# Reading a Helical Groove: Substitutions in a Minibinder for a TipAS Domain

The target is the TipAS antibiotic-recognition domain-containing protein from *Candidatus Epulonipiscium sp*. The site poses a mixed chemical problem: greasy side chains lie among lysines, arginines and glutamates, and stretches of backbone also offer hydrogen bonds. A binder must bury oily surface without stranding charge. The partner here is a 76-residue minibinder made of four helices. Every structure and outcome below is computed, not measured; whether any of these designs binds in reality is unknown.

Target sequence: MNNPPNKEVGKAFGNRIEVIEKKLSEQKEYPVDSFEVKKIIGEYGFVMKQFSQVKHEAGMMLSIATNYRDERAKTLLDEKYGEGFSEFAARAIKAFYKD

Starting binder sequence: MTRDEKKGSLLLLFHILKESKNPEEMLDEILKKAGISEEKRKEYKEIFRERLKLFGGTDKDNVMSAAYEVNRKIFQ

In the starting model, the binder's helix 1 runs along the target's Ser52, Ile64, Asn67 and Leu76. Helix 2 pairs its charges with the target's Asp70 and Arg72. Helices 3 and 4 cover the target's Pro5 to Gly14. This design is the first baseline; a substitution is carried forward only if the prediction improves.

## 1. Trial 1: F55H

There is reason to expect that F55H makes binding to the target weaker, so the baseline stays. The binder's Phe55, on helix 3, rests against the target's Pro5, Asn6 and Lys7. His55 keeps only Lys7, and the neighbouring binder residue Arg51 loses Pro5 as well. The likely reason is lost nonpolar contact around Pro5, which a smaller, more polar ring does not replace.

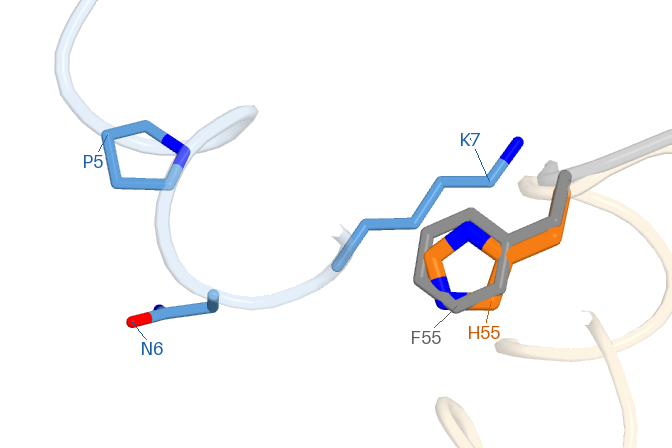
F55H beside the target's Pro5, Asn6 and Lys7, with the old side chain in gray, the new one in orange and the target's residues in blue. These views use one predicted model apiece and draw its polar contacts as dashes; the text goes by what most predictions agree on, which may be fewer bonds.

## 2. Trial 2: N62S

Our model estimates that N62S does not change binding appreciably, and the baseline stays. The binder's Asn62, on helix 4, hydrogen-bonds to the target's Lys7. Ser62 is shorter but still polar, and it keeps that bond. This probably explains the even result.

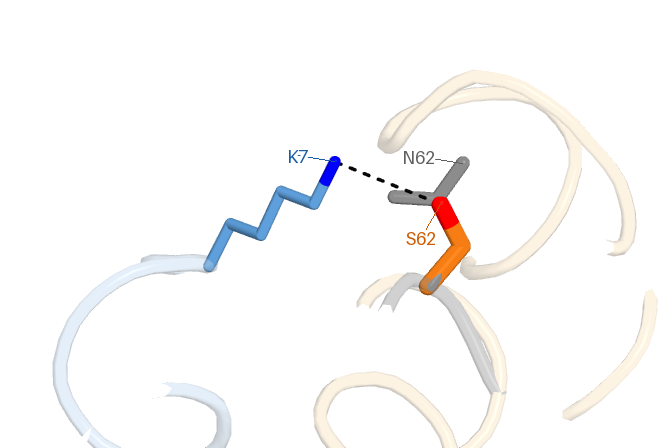
N62S beside the target's Lys7.

## 3. Trial 3: S65M

In the S65M variant, the interaction with the target is predicted to be weakened, and the baseline is kept. The binder's Ser65, on helix 4, hydrogen-bonds to the backbone of the target's Lys7 and Lys11. Met65 touches both lysines but cannot make those bonds. Exchanging polar partners for greasy contact with charged residues seems a poor bargain here.

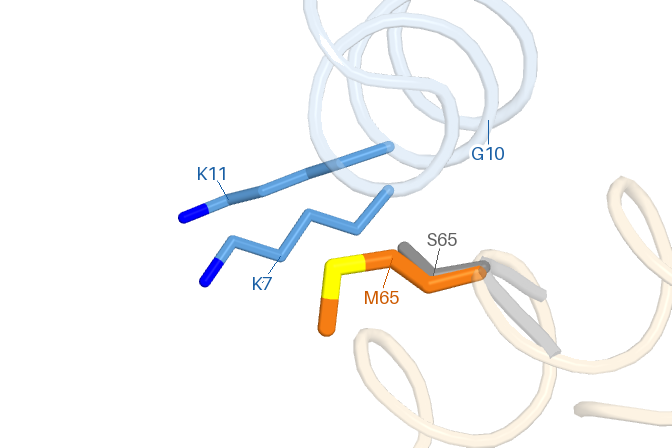
S65M beside the target's Lys7, Gly10 and Lys11.

## 4. Trial 4: G8W/M26E/E69F

Checked in silico, G8W/M26E/E69F looks like a large binder downgrade; none of the three is carried forward. Trp8, on helix 1, puts a bulky ring where glycine had only faint contacts, and it meets the target's Val54, Met60 and Ser63. Glu26, on helix 2, gains a salt bridge with Arg72 but gives up Leu76. Phe69, on helix 4, reaches Asn6. The whole binder shifts on the target, perhaps because the tryptophan needs room, but the trial cannot separate the three effects.

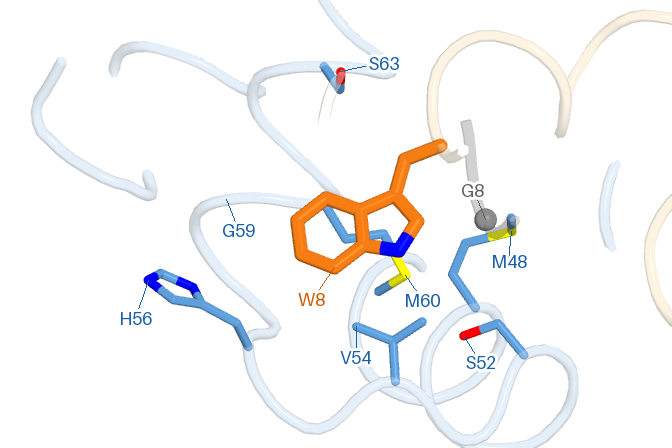
G8W beside the target's Met48, Ser52, Val54, His56, Gly59, Met60 and Ser63.

## 5. Trial 5: L13M/L54Y/M64N

Once L13M/L54Y/M64N is introduced, the binder becomes, by prediction, a tighter binder, and all three substitutions enter the baseline. Met13, on helix 1, keeps the target's Asn67 and adds Ala73. Tyr54, on helix 3, still rests on Pro5. Asn64, on helix 4, replaces methionine's contacts with Phe13 and Gly14 by a hydrogen bond to the backbone of Gly10. That polar match may help, but the gain belongs to the set, as no single member is isolated.

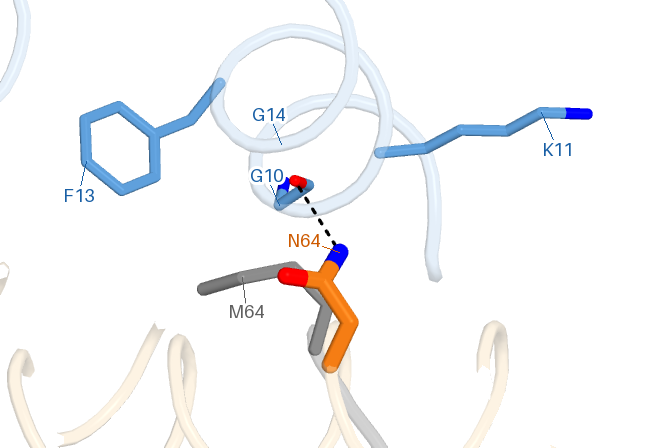
M64N beside the target's Gly10, Lys11, Phe13 and Gly14.

## 6. Trial 6: R51K

With R51K, the binder is predicted to hold the target less firmly, and the baseline stays. The binder's Arg51, on helix 3, lies against the target's Pro5. Lys51 keeps the positive charge but has no steady contact with the target. The charge alone therefore seems not to be what matters; the lost contact with Pro5 is the likelier cause.

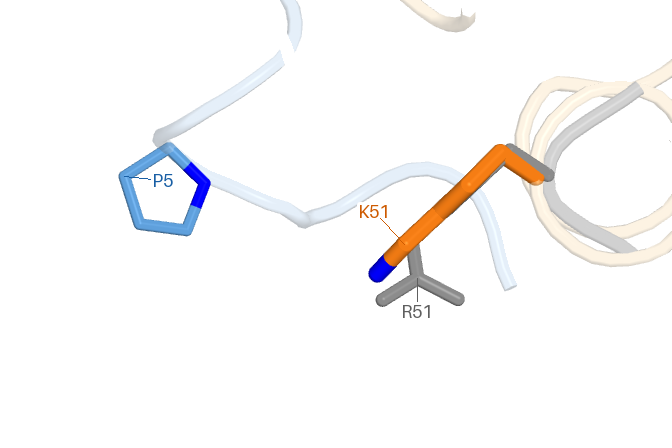
R51K beside the target's Pro5.

## 7. Trial 7: E69T

There is reason to expect that E69T makes binding to the target weaker, so Glu69 is retained. This helix 4 residue has only a glancing contact with the target's Asn6, and Thr69 has none that lasts. On helix 1, the binder's His15 also loses Phe13. These small changes do not really explain the result.

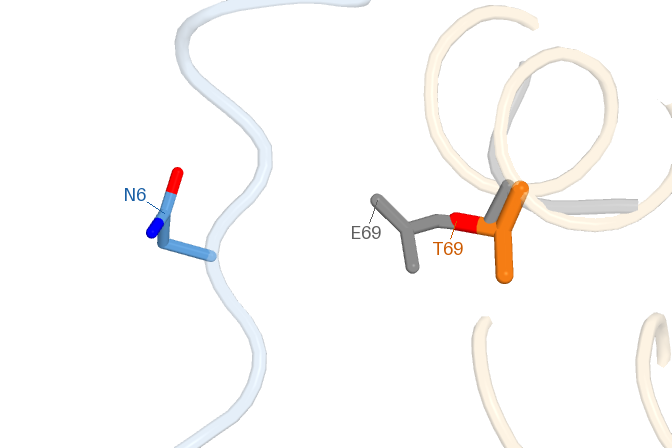
E69T beside the target's Asn6.

## 8. Trial 8: F55N

Our model estimates that F55N greatly diminishes binding, and the baseline is unchanged. Phe55 again gives up the target's Pro5 and Asn6. Asn55 stays near Lys7, where its backbone forms a hydrogen bond, while the binder's Tyr54 also loses Pro5. As with histidine at this position, the probable cost is the lost nonpolar contact, here with no ring left at all.

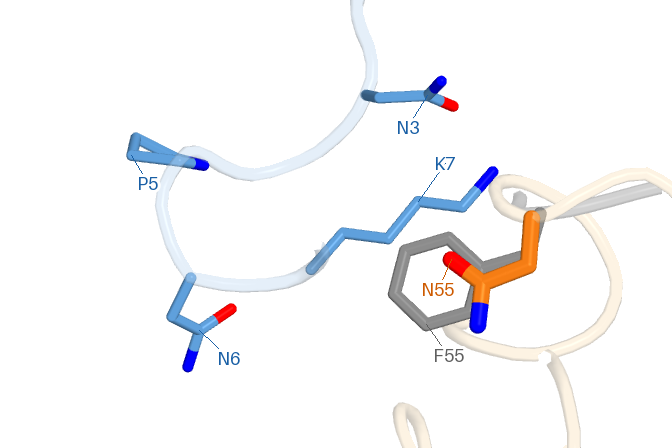
F55N beside the target's Asn3, Pro5, Asn6 and Lys7.

## 9. Trial 9: M1H/L12I/S65Y

In the M1H/L12I/S65Y variant, the interaction with the target is predicted to be weakened, and nothing is carried forward. His1, at the binder's loop end, loses a slight contact with Ser63. Ile12, on helix 1, leaves Tyr68 but meets Ile17, Tyr44, Met48 and Ile64. Tyr65 touches Lys7, Gly10 and Lys11 yet lacks serine's hydrogen bond to the backbone of Lys7. That loss may contribute, as it may for methionine at 65, but the substitutions came together.

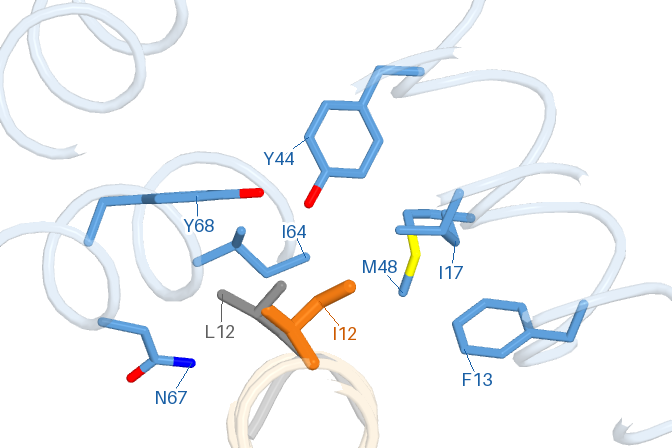
L12I beside the target's Phe13, Ile17, Tyr44, Met48, Ile64, Asn67 and Tyr68.

## 10. Trial 10: L11Y/I16V/D61Y

Checked in silico, L11Y/I16V/D61Y looks like a large binder downgrade, and the baseline stays. On helix 1, Tyr11 exchanges the target's Phe51 for Met60, while the smaller Val16 loses Leu77. On helix 4, Tyr61 rests on Lys11, where aspartate had little contact. Nearby, the binder's Ser9 drops its side-chain hydrogen bond to Asn67, and Leu12 leaves Ile64. Disturbed packing along helix 1 is a plausible cause, though no one substitution can be blamed.

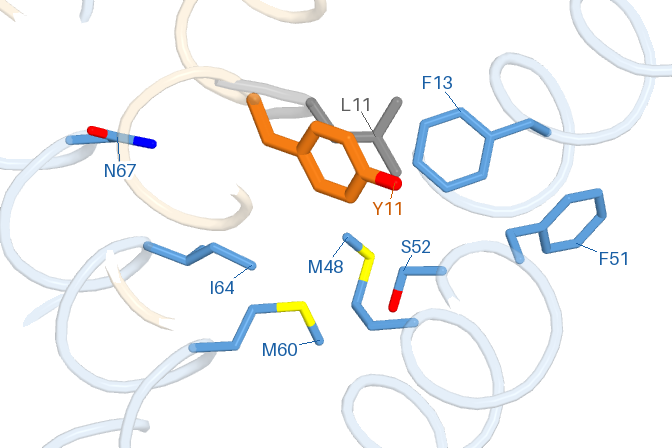
L11Y beside the target's Phe13, Met48, Phe51, Ser52, Met60, Ile64 and Asn67.

## 11. Trial 11: E5R/K7R/I16V

Once E5R/K7R/I16V is introduced, the binder becomes, by prediction, a weaker binder, and the baseline holds. All three positions are on helix 1. Arg5 keeps the target's Gly59, and Arg7 keeps Ser52 and Val54, so those contacts look unchanged. Val16 retains Leu76 and Leu77 but loses Ala73, as expected of a smaller side chain. Whether that loss or the reversed charge at position 5 matters more cannot be told.

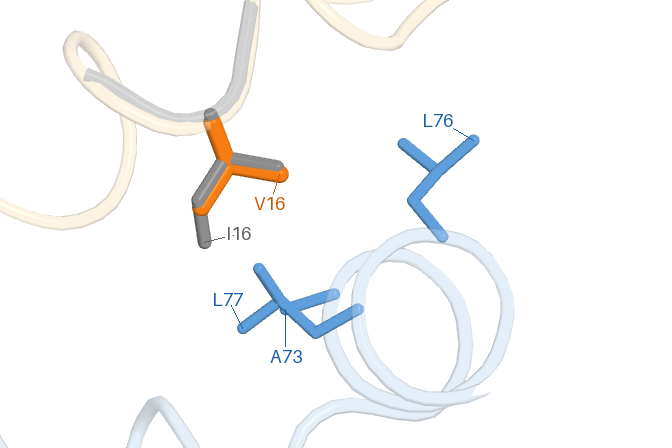
I16V beside the target's Ala73, Leu76 and Leu77.

## 12. Trial 12: M13E

With M13E, the binder is predicted to hold the target less firmly, and Met13 stays. Methionine touches the target's Asn67 and Ala73. Glu13 keeps Asn67, loses Ala73 and brings a negative charge near the target's Asp70. Repulsion between like charges is the likely reason.

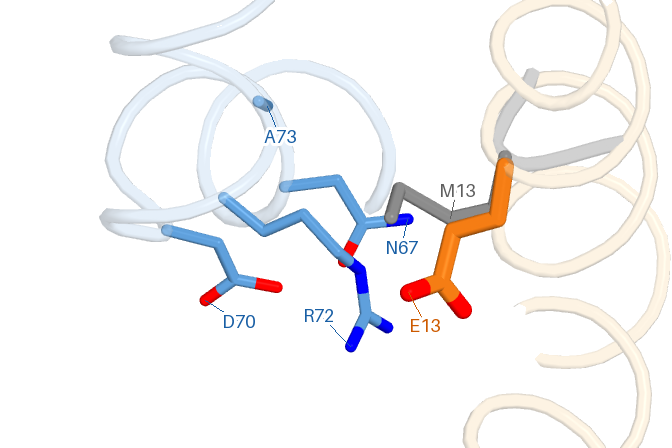
M13E beside the target's Asn67, Asp70, Arg72 and Ala73.

## 13. Trial 13: M26D

There is reason to expect that M26D makes binding to the target weaker, so the baseline stands. The binder's Met26, on helix 2, touches the target's Arg72 and Leu76. Asp26 gains a salt bridge with Arg72 but leaves Leu76. The new charge pair apparently does not repay the lost greasy contact; the binder's Glu29 already pairs with that arginine.

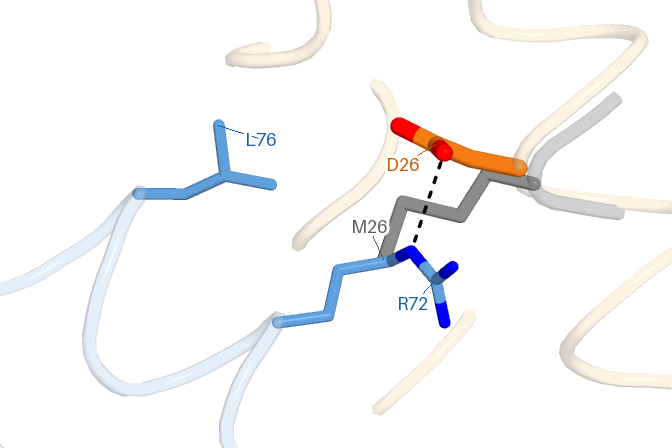
M26D beside the target's Arg72 and Leu76.

## 14. Trial 14: I16W/F55Y/E69S

Our model estimates that I16W/F55Y/E69S greatly diminishes binding, and all three are dropped. Trp16 hydrogen-bonds to the target's Glu21 and reaches Asn67 and Tyr68, but loses Leu76. Tyr55 moves from Pro5 and Asn6 to Pro4 while keeping Lys7. Ser69 has only slight contacts. The binder's His15 loses its hydrogen bond to Glu21. Tryptophan's bulk may crowd the site, but its share is not isolated.

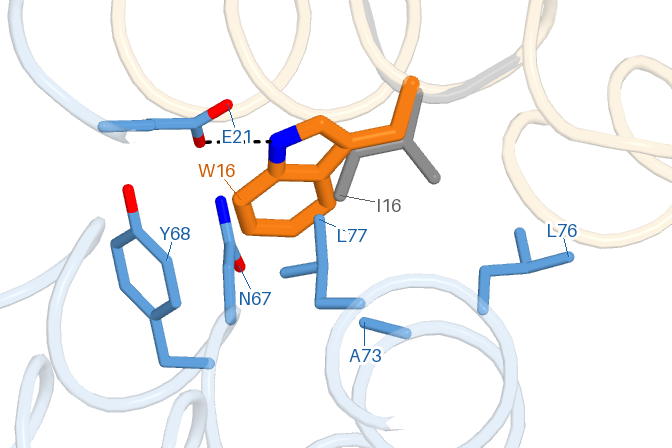
I16W beside the target's Glu21, Asn67, Tyr68, Ala73, Leu76 and Leu77.

## 15. Trial 15: I16R/F55I/Y68W

In the I16R/F55I/Y68W variant, the interaction with the target is predicted to be greatly weakened, and the baseline remains. Arg16 gains a salt bridge with Glu21 and a hydrogen bond to Tyr68, but loses Ala73 and Leu76. Ile55 has no steady contact with the target. Trp68, on helix 4, keeps Val9, Gly10 and Phe13 but loses tyrosine's hydrogen bond to the backbone of Phe51. Any of these losses could contribute.

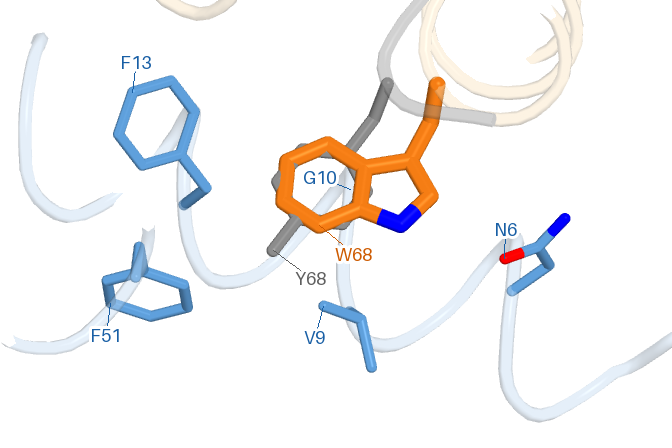
Y68W beside the target's Asn6, Val9, Gly10, Phe13 and Phe51.

## 16. Trial 16: L12H

Checked in silico, L12H looks like a binder upgrade, and His12 joins the baseline. Leucine, on helix 1, meets the target's Ile64 and Tyr68. His12 keeps both, adds contact with Tyr44 and Met48, and hydrogen-bonds to Tyr44, Asn67 and Tyr68. A likely reason is that a polar ring suits this pocket, which offers polar groups as well as greasy surface.

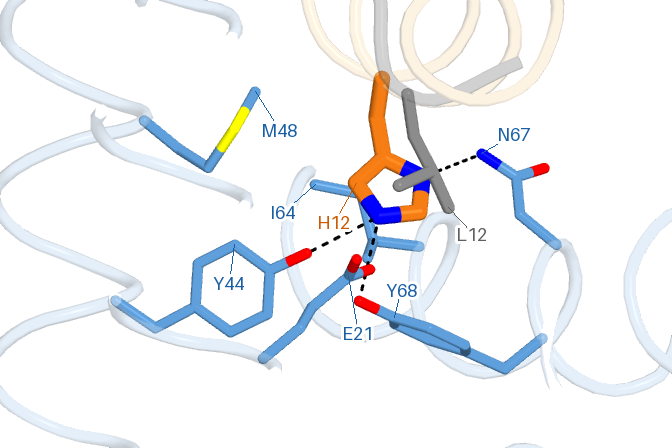
L12H beside the target's Glu21, Tyr44, Met48, Ile64, Asn67 and Tyr68.

## 17. Trial 17: M13G/E19S/R51L

Once M13G/E19S/R51L is introduced, the binder becomes, by prediction, a weaker binder, and the baseline is kept. Gly13 has almost no side chain to offer the target's Asn67 and Asp70. Ser19, also on helix 1, loses glutamate's salt bridge with Lys80 and most of its contact with Leu76. Leu51 still rests on Pro5. Lost side-chain contact on helix 1 is a reasonable suspect, without a single culprit.

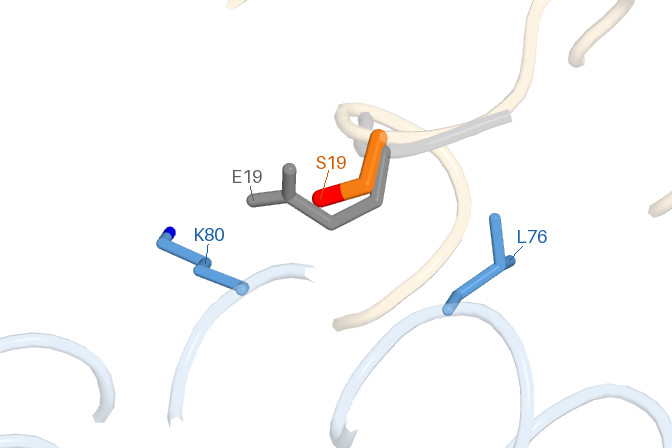
E19S beside the target's Leu76 and Lys80.

## 18. Trial 18: E19L

With E19L, the binder is predicted to hold the target about as firmly, and Glu19 stays in the baseline. Leu19 gives up the salt bridge with the target's Lys80 but still touches Lys80 and Leu76. It also removes a negative charge close to the target's Glu18. These gains and losses plausibly cancel.

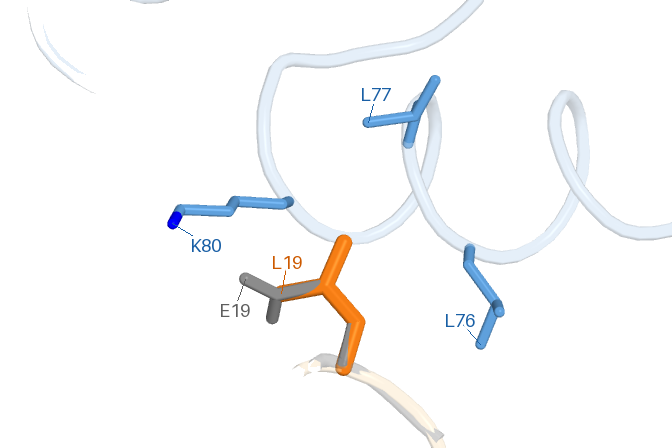
E19L beside the target's Leu76, Leu77 and Lys80.

## 19. Trial 19: Y68Q

There is reason to expect that Y68Q makes binding to the target much weaker, so Tyr68 stays. Tyrosine touches the target's Val9, Gly10 and Phe13 and hydrogen-bonds to the backbone of Phe51. Gln68 keeps only Gly10 and Phe13. Losing both the aromatic ring and that hydrogen bond is the probable cause.

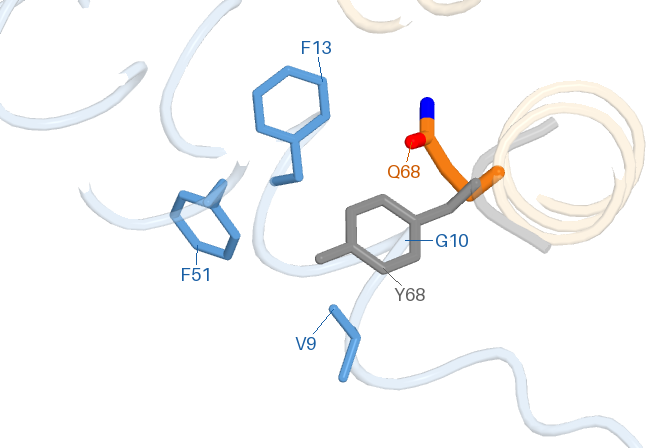
Y68Q beside the target's Val9, Gly10, Phe13 and Phe51.

## The Final Design

The best design overall is the baseline left by trial 16, carrying L12H/L13M/L54Y/M64N. It is predicted to bind far better than the starting design.

Final binder sequence: MTRDEKKGSLLHMFHILKESKNPEEMLDEILKKAGISEEKRKEYKEIFRERLKYFGGTDKDNVNSAAYEVNRKIFQ

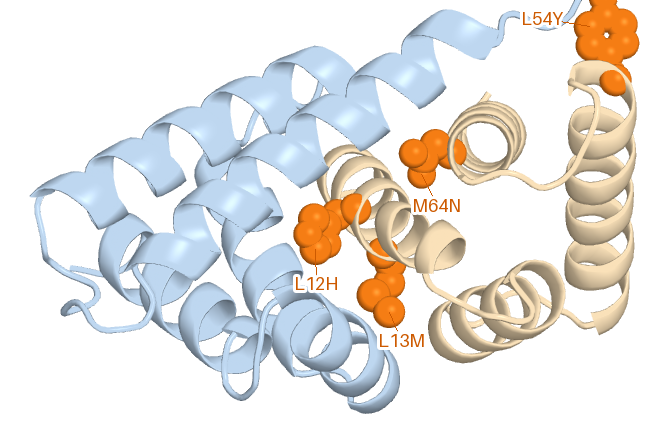
The whole final complex, with the target in pale blue, the binder in pale orange and the side chains that differ from the start as orange spheres.

## What This Target Wants from a Binder

The predictions favor an aromatic anchor at each end of the target's Pro5 to Gly14 stretch. Binder position 55 wants phenylalanine against Pro5 and Asn6: histidine and asparagine both fare worse alone, and tyrosine and isoleucine appear only in losing combinations. Position 68 wants tyrosine, for its ring and its hydrogen bond to the backbone of Phe51. Between them, a small polar residue suits position 65, while position 62 tolerates either asparagine or serine. Arginine is favored over lysine at 51.

On helix 1, position 12 rewards histidine, which can satisfy Tyr44, Asn67 and Tyr68 together. Position 13 should avoid negative charge near Asp70. Position 16 probably wants isoleucine against Ala73, Leu76 and Leu77, though its replacements were never tried alone. Position 19 accepts glutamate or leucine. On helix 2, position 26 favors methionine's greasy reach to Leu76 over another acid for Arg72.

Some doubt remains. The benefit of Met13, Tyr54 and Asn64 is known only for the three together, and the preference for glutamate at 69 has no clear explanation in the contacts. Broadly, the predictions favor keeping nonpolar contacts, placing polar groups where the target can answer them, and not trading either for an extra charge.